# A nanobody on the helical face of a thioredoxin-like protein

The surface covered by this nanobody was mostly one side of a helix, where charged side chains mixed with hydrophobic ones, together with a nearby loop and part of another helix. It belonged to a thioredoxin-like fold domain-containing protein from Acidobacteriota. All structures and binding effects described here came from computation, and none was measured in a laboratory.

Target sequence: MAVSVIEILGSGCPHCYETFRVVRHVVDEAKLACRLDKVESLERMADLGVVSTPAIAFDGKVVFSGRIPKSEEVRRLLGLV

Starting nanobody: QVQLVESGGGLVQAGGSLRLSCAASRSIFGKYVLGWYRQAPGKQRELVADISTKGNPYYADSVKGRFTIARDNAKNTAYLQMNSLKPEDTAVYYCNADDLDDPDNELWGQGTQVTVSS

Co-folded model of the target and the binder:
Amino acid sequence: MAVSVIEILGSGCPHCYETFRVVRHVVDEAKLACRLDKVESLERMADLGVVSTPAIAFDGKVVFSGRIPKSEEVRRLLGLV
Amino acid sequence: QVQLVESGGGLVQAGGSLRLSCAASRSIFGKYVLGWYRQAPGKQRELVADISTKGNPYYADSVKGRFTIARDNAKNTAYLQMNSLKPEDTAVYYCNADDLDDPDNELWGQGTQVTVSS
């Protein structure tokens, strides 16, 4: 099932900005039709159970957290490899 | 080992133009996303523009339509053409090269001052 919304969760730290950059480039190169949101809301992070940032959520489900992903890891998470 | 060197900064009147250049000491640009960040006094460093290894540009909303990023991999150089400059564009501009397959391998220039007077 295709991902509709990707959320990059974090408080605006350098690792969170870099994670957003990595994911954006993968999405753009693959021409995926999904919305990419950068989320700094502590309330949203608590709702999703985020305990470690940066975090990546697909359609409200956290799939990666705690460090900056490599672009190949993002491709794998999205089913592109 | 690899160094990024910015040039082209300076003082310019509002409405004017500047072109920033970022040269790498080695041929690395085919592997790296190239970008420009800026930091004004008392503010956080913010992404201005970047350009993918395949030449796909991205721009912050505040500069869309005024700034153009380009890369010349043969010359190991990235460019930022800044038109219709505003006093709000005053900042130190930093060149950045980022290997998205190696999250610890990100390169920064020393920065070049851009000052836009009213």
């Amino acid at each position: 099932m295709a991902v509709s919304v990707i959320e990059i969760l974090g408080s605006g730290c350098p690792h969170c900005y870099e994670t957003f950059r990595v994911v954006r480039h993968v999405v753009d190169e693959a021409k995926l039709a999904c919305r990419l949101d950068k989320v700094e809301s502590l309330e949203r992070m608590a709702d999703l159970g985020v305990v470690s940032t940066p975090a990546i959520a697909f359609d409200g489900k956290v799939v990666f957290s705690g460090r900056i992903p490599k672009s190949e890891e993002v491709r794998r998470l999205l089913g592109l490899v | 080992q690899v160094q990024l060197v910015e040039s082209g900064g300076g003082l310019v009147q509002a409405g004017g133009s500047l072109r920033l250049s970022c040269a790498a000491s080695r041929s690395i640009f085919g592997k790296y996303v190239l970008g420009w960040y800026r930091q004004a006094p008392g503010k956080q460093r913010e992404l201005v523009a970047d350009i993918s290894t395949k030449g796909n540009p991205y721009y912050a909303d505040s500069v869309k339509g005024r700034f153009t990023i380009a890369r010349d991999n043969a010359k190991n150089t990235a460019y930022l053409q800044m038109n219709s400059l505003k006093p709000e564009d005053t900042a130190v501009y930093y060149c950045n090269a980022d290997d998205l397959d190696d999250p610890d391998n990100e390169l920064w220039g020393q920065g070049t001052q851009v000052t836009v007077s009213s």

Numbering runs sequentially along each chain rather than following an antibody scheme. A script chose the mutations, and each trial was compared with the parent sequence, the best design up to that point.

## CDR3 along the target helix

Trial 1 combined V to L at position 33 with E to R at position 106. In CDR1, V33 had rested against target H25, while E106 in CDR3 had formed a salt bridge with target R21 close to the like-charged target E18. Predicted affinity fell. The variant could not be placed reliably on the target, and neither mutation could be singled out.

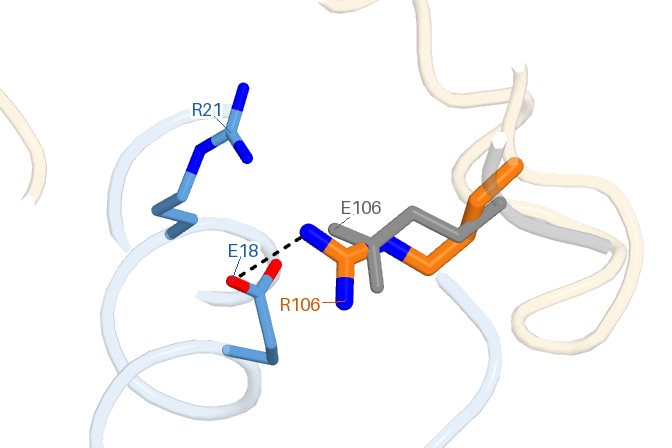
E to R at position 106 near target E18 and R21, with the old side chain gray, the new one orange and target residues blue. Each close-up shows one of several predicted models, with close polar atoms joined by dashes; a bond that most other predictions lack is treated as absent in the text.

Trial 2 made four mutations: G to D at position 35, D to S at 98, L to Y at 100 and D to E at 101. G35 had grazed target R21, and D98 had paired with its charge. L100 had touched target V22 and H25 and shared a backbone hydrogen bond with S71, while D101 had bonded to target S71 and R75. The modelled interface deteriorated. No dependable pose emerged to show why.

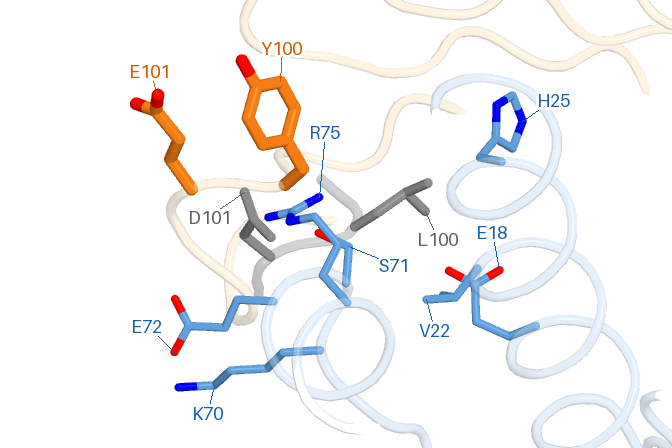
L to Y at position 100 and D to E at 101, overlaid on the parent's pose near target V22, H25, S71 and R75.

Trial 3 changed only L to P at position 100, the residue lying against target V22 and H25 with its backbone bonded to S71. This was expected to reduce affinity, and the binding position became uncertain. Proline lacks a backbone NH and constrains a loop, so it may have disturbed the pairing with target S71.

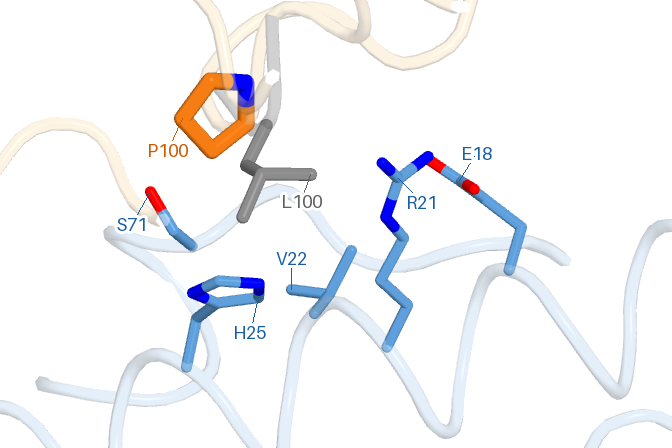
L to P at position 100, overlaid on the parent's pose beside target V22, H25 and S71.

Trial 4 was D to L at position 98. The aspartate had made a salt bridge with target R21 but also sat near the negative charge of target E18. Predicted affinity rose sharply, and this became the parent sequence. L98 lay against both target residues. Framework Y37 gained contact with target Y17 and a hydrogen bond to E18, and the V33 backbone bonded to target R21, although D101 lost its bridge to target R75. Leucine probably relieved the repulsion while covering the carbon-rich stems of the two charged side chains.

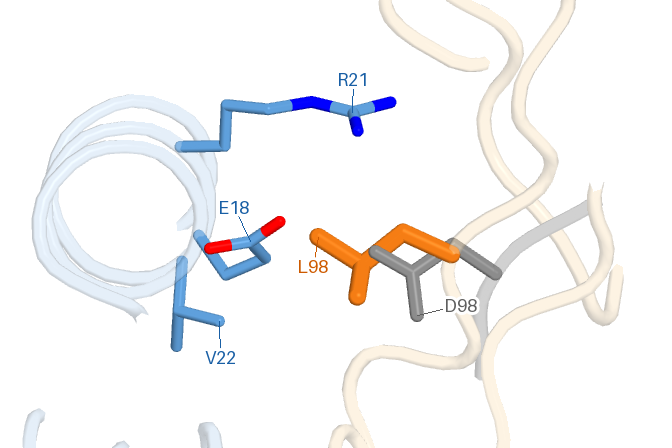
D to L at position 98, with target E18, R21 and V22.

## CDR2 and CDR3 on either side of target R21

Trial 5 brought N to F at position 56, P to G at 57, N to Q at 96 and L to F at 100. In CDR2, the N56 backbone had bonded to target R24, which P57 only brushed. N96 had bonded to target R21, and L100 had met target V22, H25 and S71. The modelled interface deteriorated badly. Q96 and F100 kept broadly similar contacts, but F56 and G57 made no lasting ones, and E106 no longer leaned on target E18. Losing the hold on target R24 may have contributed.

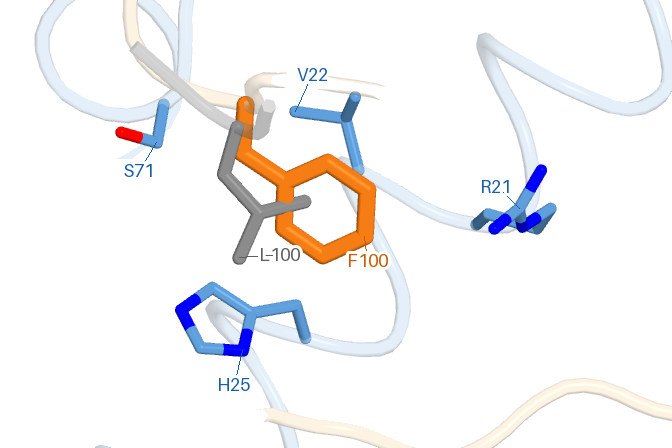
L to F at position 100, with target R21, V22, H25 and S71.

Trial 6 stayed within CDR2: D to E at position 50, I to L at 51, K to H at 54 and Y to F at 58. D50 had bridged target R21 and R24 and bonded to H25, and Y58 had covered target F20 and R24. I51 and K54 had been marginal contacts. Predicted affinity fell steeply, with no trustworthy pose. The longer glutamate may have misplaced a central charge, but it was not tested alone.

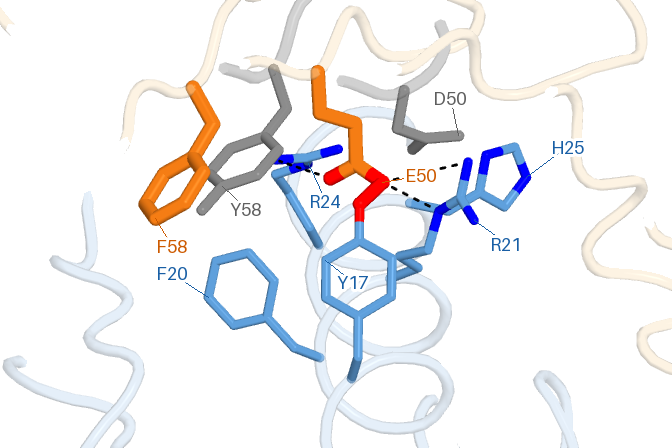
D to E at position 50 and Y to F at 58, with target F20, R21, R24 and H25.

Trial 7 tested L to Q at position 100, where leucine had sat against target V22 and H25 and bonded through its backbone to S71. The mutation was expected to reduce affinity greatly. The complex could not be modelled with confidence; perhaps the neutral amide gave up hydrophobic contact without gaining enough in exchange.

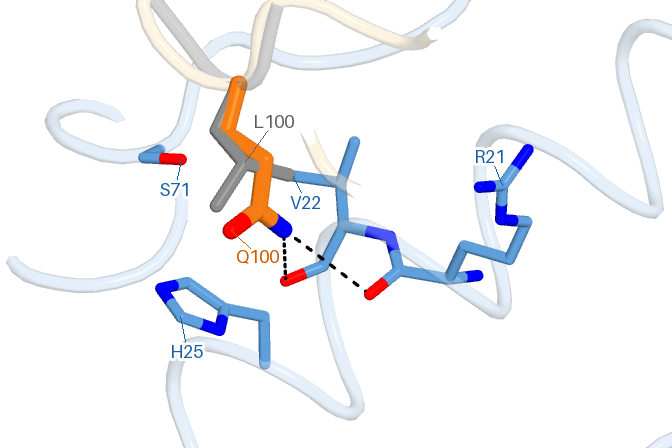
L to Q at position 100, with target R21, V22, H25 and S71.

Trial 8 paired S to R at position 52 with N to L at 56. S52 had skimmed target R24 and H25, and the N56 backbone had bonded to target R24. A large fall in predicted affinity followed. The nanobody adopted a different pose, with R52 bridging target E18 beside the like-charged R21, and L56 making no stable contact. An arginine may have been hard to accommodate near target R24 in the old arrangement.

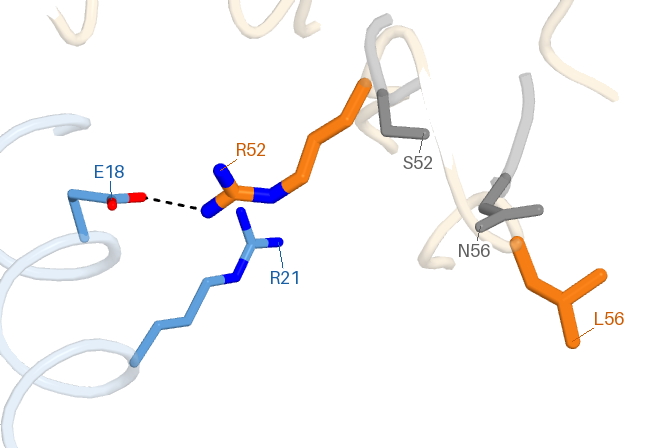
S to R at position 52 and N to L at 56, with the parent overlaid on the variant's pose near target E18 and R21.

## Around target F20, R24 and S71

Trial 9 introduced V to S at position 33, P to W at 57, Y to D at 58 and E to R at 106. V33 had contacted target R21 and H25, P57 had grazed target R24, Y58 had covered target F20 and R24, and E106 had lain against target E18. The modelled interface deteriorated. R106 formed a salt bridge with target E18 and S33 added a hydrogen bond to target R21, but S33 lost target H25 and D58 lost target F20. The polar gains apparently did not repay the lost packing.

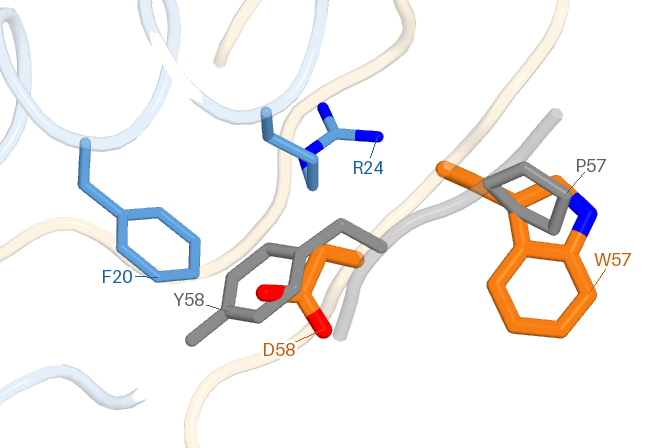
Y to D at position 58 and P to W at 57, with target F20 and R24.

Trial 10 isolated Y to D at position 58, removing the ring that lay across target F20 and R24. Predicted affinity fell. D58 still touched target R24, but formed no salt bridge and missed F20. A short, charged side chain seemed a poor cover for this partly hydrophobic patch.

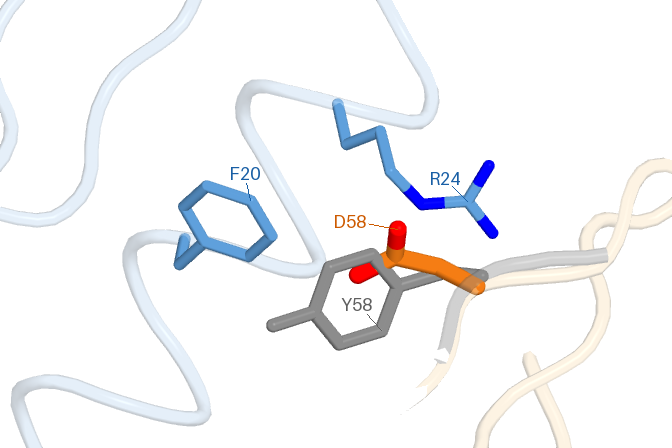
Y to D at position 58, with target F20 and R24.

Trial 11 comprised D to E at position 50, N to Y at 96, L to D at 100 and P to L at 103. D50 and N96 had both held target R21, L100 had met target V22, H25 and S71, and P103 had rested on target I68 and K70. Together these were expected to reduce affinity severely. Without a reliable pose, the loss could not be traced to one site.

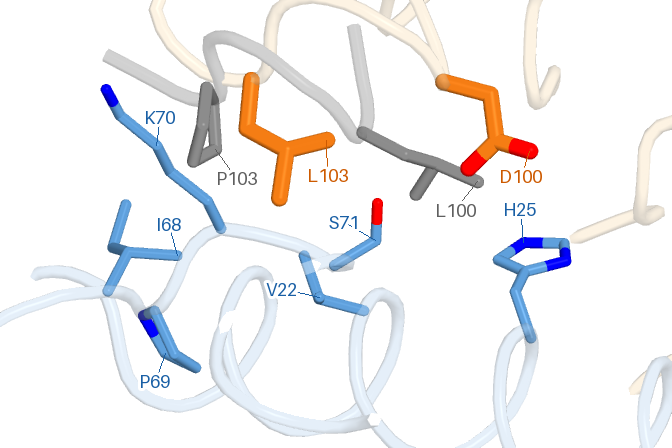
P to L at position 103 and L to D at 100, overlaid on the parent's pose near target V22, H25, I68, K70 and S71.

Trial 12 joined Y to R at position 58, which faced target F20 and R24, with L to F at 100, which faced target V22, H25 and S71. The modelled interface deteriorated greatly, and its geometry was unresolved. Repulsion from target R24 and crowding by the phenylalanine were both plausible causes.

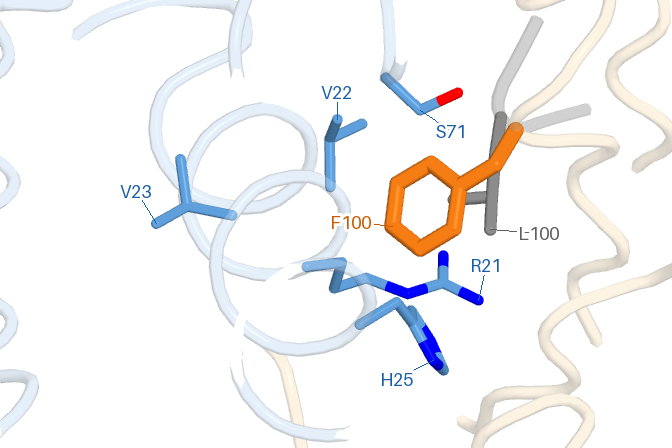
L to F at position 100, overlaid on the parent's pose beside target R21, V22, H25 and S71.

Trial 13 made G to S at position 35, I to N at 51, K to P at 54 and D to A at 101. The first three residues had only fringe contacts, with target R21, R24, H25 and E29, while D101 had bonded to target S71. Predicted affinity dropped a long way, leaving no credible pose. Such light contacts did not explain the loss, though the nanobody's own loop shapes may have changed.

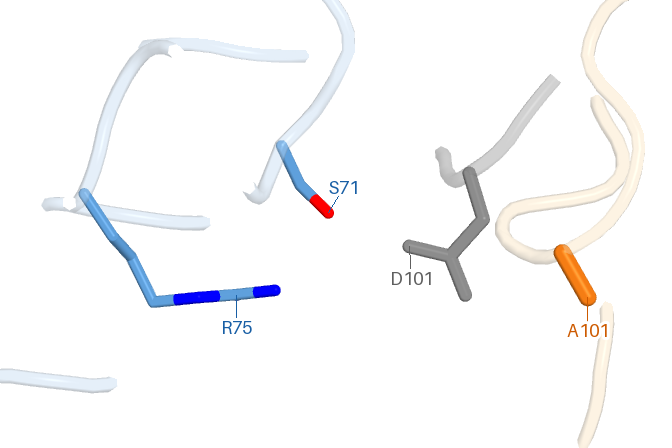
D to A at position 101, overlaid on the parent's pose near target S71 and R75.

In trial 14, V to H at position 33 accompanied Y to I at 58. V33 had touched target H25 and bonded through its backbone to R21, and Y58 had spanned target F20 and R24. Predicted affinity held about level, and the parent sequence was retained. H33 preserved the valine's contacts and I58 kept only target R24. D50 lost its bridge to that arginine, and L100 lost one backbone bond to target S71. In this pairing, a nonpolar residue at 58 seemed adequate even without reaching target F20.

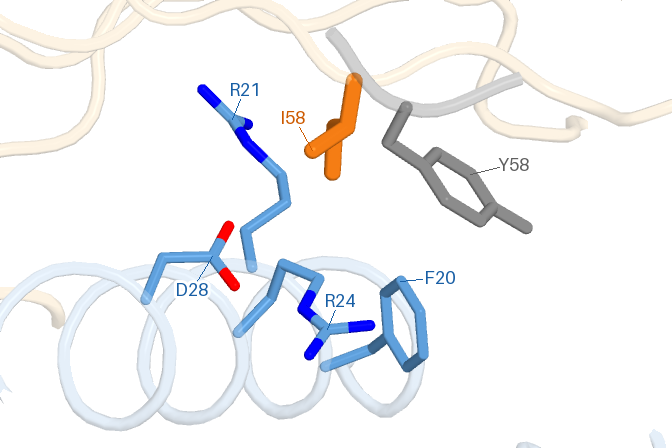
Y to I at position 58, with target F20, R21, R24 and D28.

## From target R21 out to D28 and R75

Trial 15 was N to G at position 96, where the asparagine had hydrogen-bonded to target R21. The modelled interface deteriorated sharply, and no convincing pose remained. Glycine removed the bonding side chain and may also have loosened the base of CDR3.

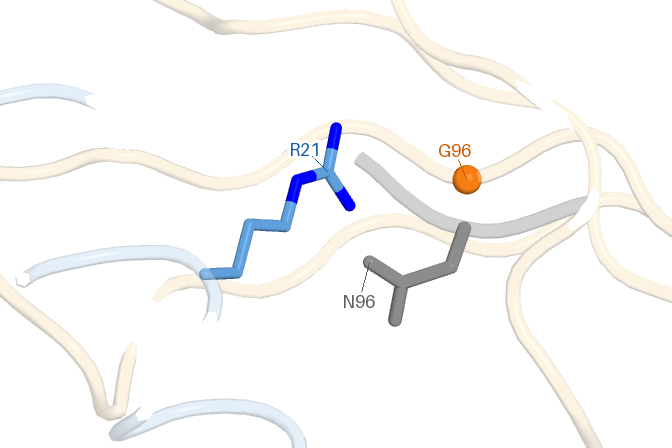
N to G at position 96, with target R21.

Trial 16 combined V to L at position 33, K to S at 54, N to S at 56 and P to T at 57. V33 had met target R21 and H25, and K54 had brushed target E29. N56 had bonded to target R24 through its backbone, with P57 at the edge of the same arginine. Predicted affinity rose, and all four mutations entered the parent sequence.

L33 added packing against target R21, while S56 kept the backbone bond and added hydrogen bonds to target R24 and D28. L98 reached target V22, and L100 settled against target S71, although L100 and D101 each lost a hydrogen bond to it. L33 and S56 were the likeliest contributors, but neither was isolated. L33 had also appeared in trial 1, so its value may have depended on the accompanying residues.

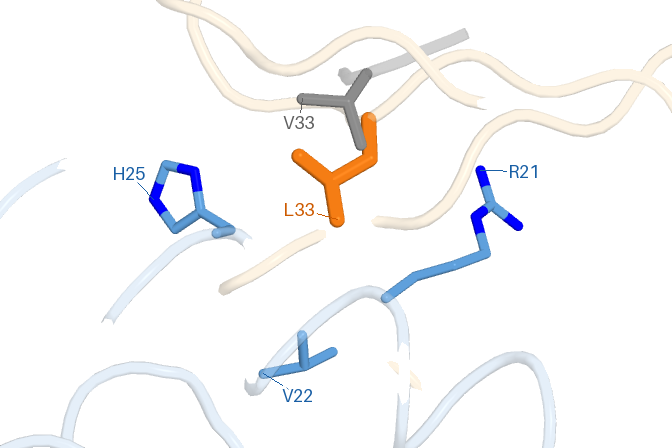
V to L at position 33, with target R21, V22 and H25.

Trial 17 tried Y to F at position 58 and L to F at 98. Y58 had covered target F20 and R24, and L98 had touched target E18, R21 and V22. The pair was expected to reduce affinity. F58 kept its contacts, but F98 lost target R21. Y37 also lost its bond to target E18, and S56 its backbone bond to target R24. The pattern suggested that a rigid ring fitted position 98 less well than leucine.

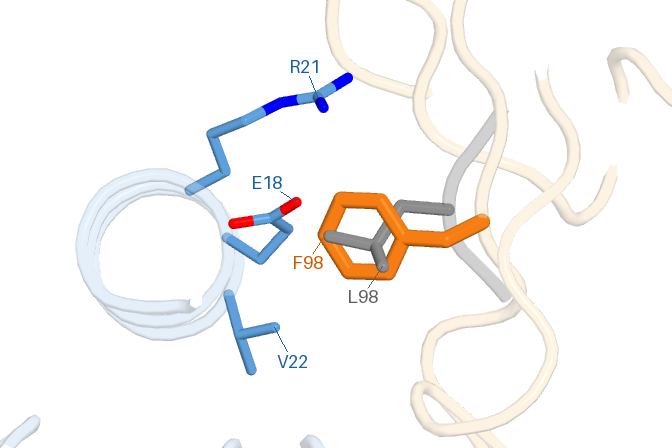
L to F at position 98, with target E18, R21 and V22.

Trial 18 coupled Y to W at position 58, over target F20 and R24, with L to E at 100, against target V22, H25 and S71. The modelled interface improved, and both mutations were carried forward. W58 covered the same residues with a larger ring. E100 kept the backbone pairing with target S71, added hydrogen bonds to H25 and S71, and formed a salt bridge with target R75. L33 picked up target V22 as positions 98 and 100 released it. The charge pair, unavailable to glutamine, may have repaid the loss of leucine, though W58 could have shared the credit.

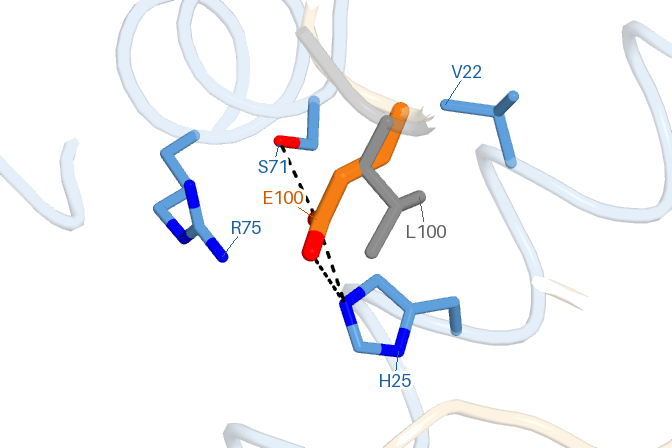
L to E at position 100, with target V22, H25, S71 and R75.

Trial 19 made L to I at position 34, D to N at 50, S to F at 56 and P to E at 103. L34 had grazed target R21, D50 had bridged target R21 and R24, S56 had bonded to target R24 and D28, and P103 had lain on target I68 and K70. Predicted affinity fell heavily, and the pose could not be established. Neutralizing D50 and removing the S56 hydroxyl were both reasonable suspects.

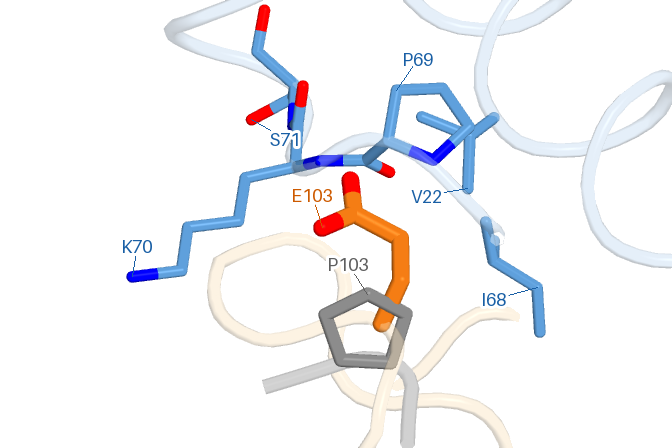
P to E at position 103, overlaid on the parent's pose near target I68, P69, K70 and S71.

## The whole interface

The best design came from trial 18. It carried L33, S54, S56, T57, W58, L98 and E100, had a confidently modelled interface, and was predicted to bind far better than the starting nanobody.

Final nanobody: QVQLVESGGGLVQAGGSLRLSCAASRSIFGKYLLGWYRQAPGKQRELVADISTSGSTWYADSVKGRFTIARDNAKNTAYLQMNSLKPEDTAVYYCNALDEDDPDNELWGQGTQVTVSS

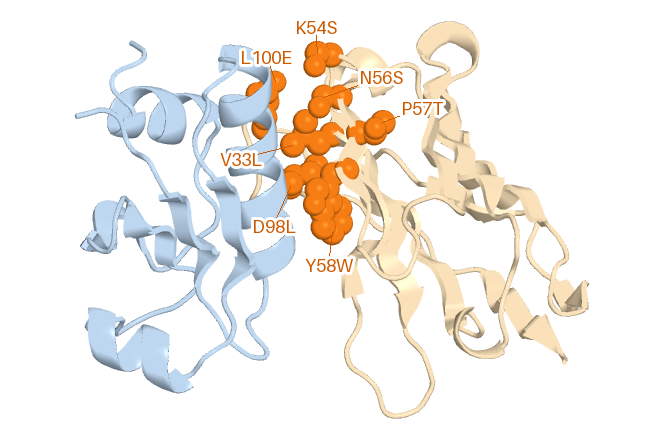
The final complex, with the target pale blue, the nanobody pale orange and side chains that differ from the start as orange spheres.

The predictions favored a binder that surrounded target R21 with both polar and hydrophobic partners. D50 supplied the charge, Y37 and N96 the hydrogen bonds, and L33 and L98 the packing. Leucine at 98, beside target E18, gave the clearest single gain. Framework Y37, E46 and L47 covered target Y17, and P103 rested on target I68 and K70.

Toward the edges, the favored combinations had a small hydroxyl side chain at 56 for target R24 and D28, a large nonpolar one at 58 over target F20 and R24, and a glutamate at 100 that reached target R75 while keeping its backbone paired with S71.

The predictions argued against aspartate at 58 or 98, glycine at 96, and proline or glutamine at 100. Replacing D50 or putting a bulky hydrophobic residue at 56 also went with large predicted losses, although only ever alongside other mutations.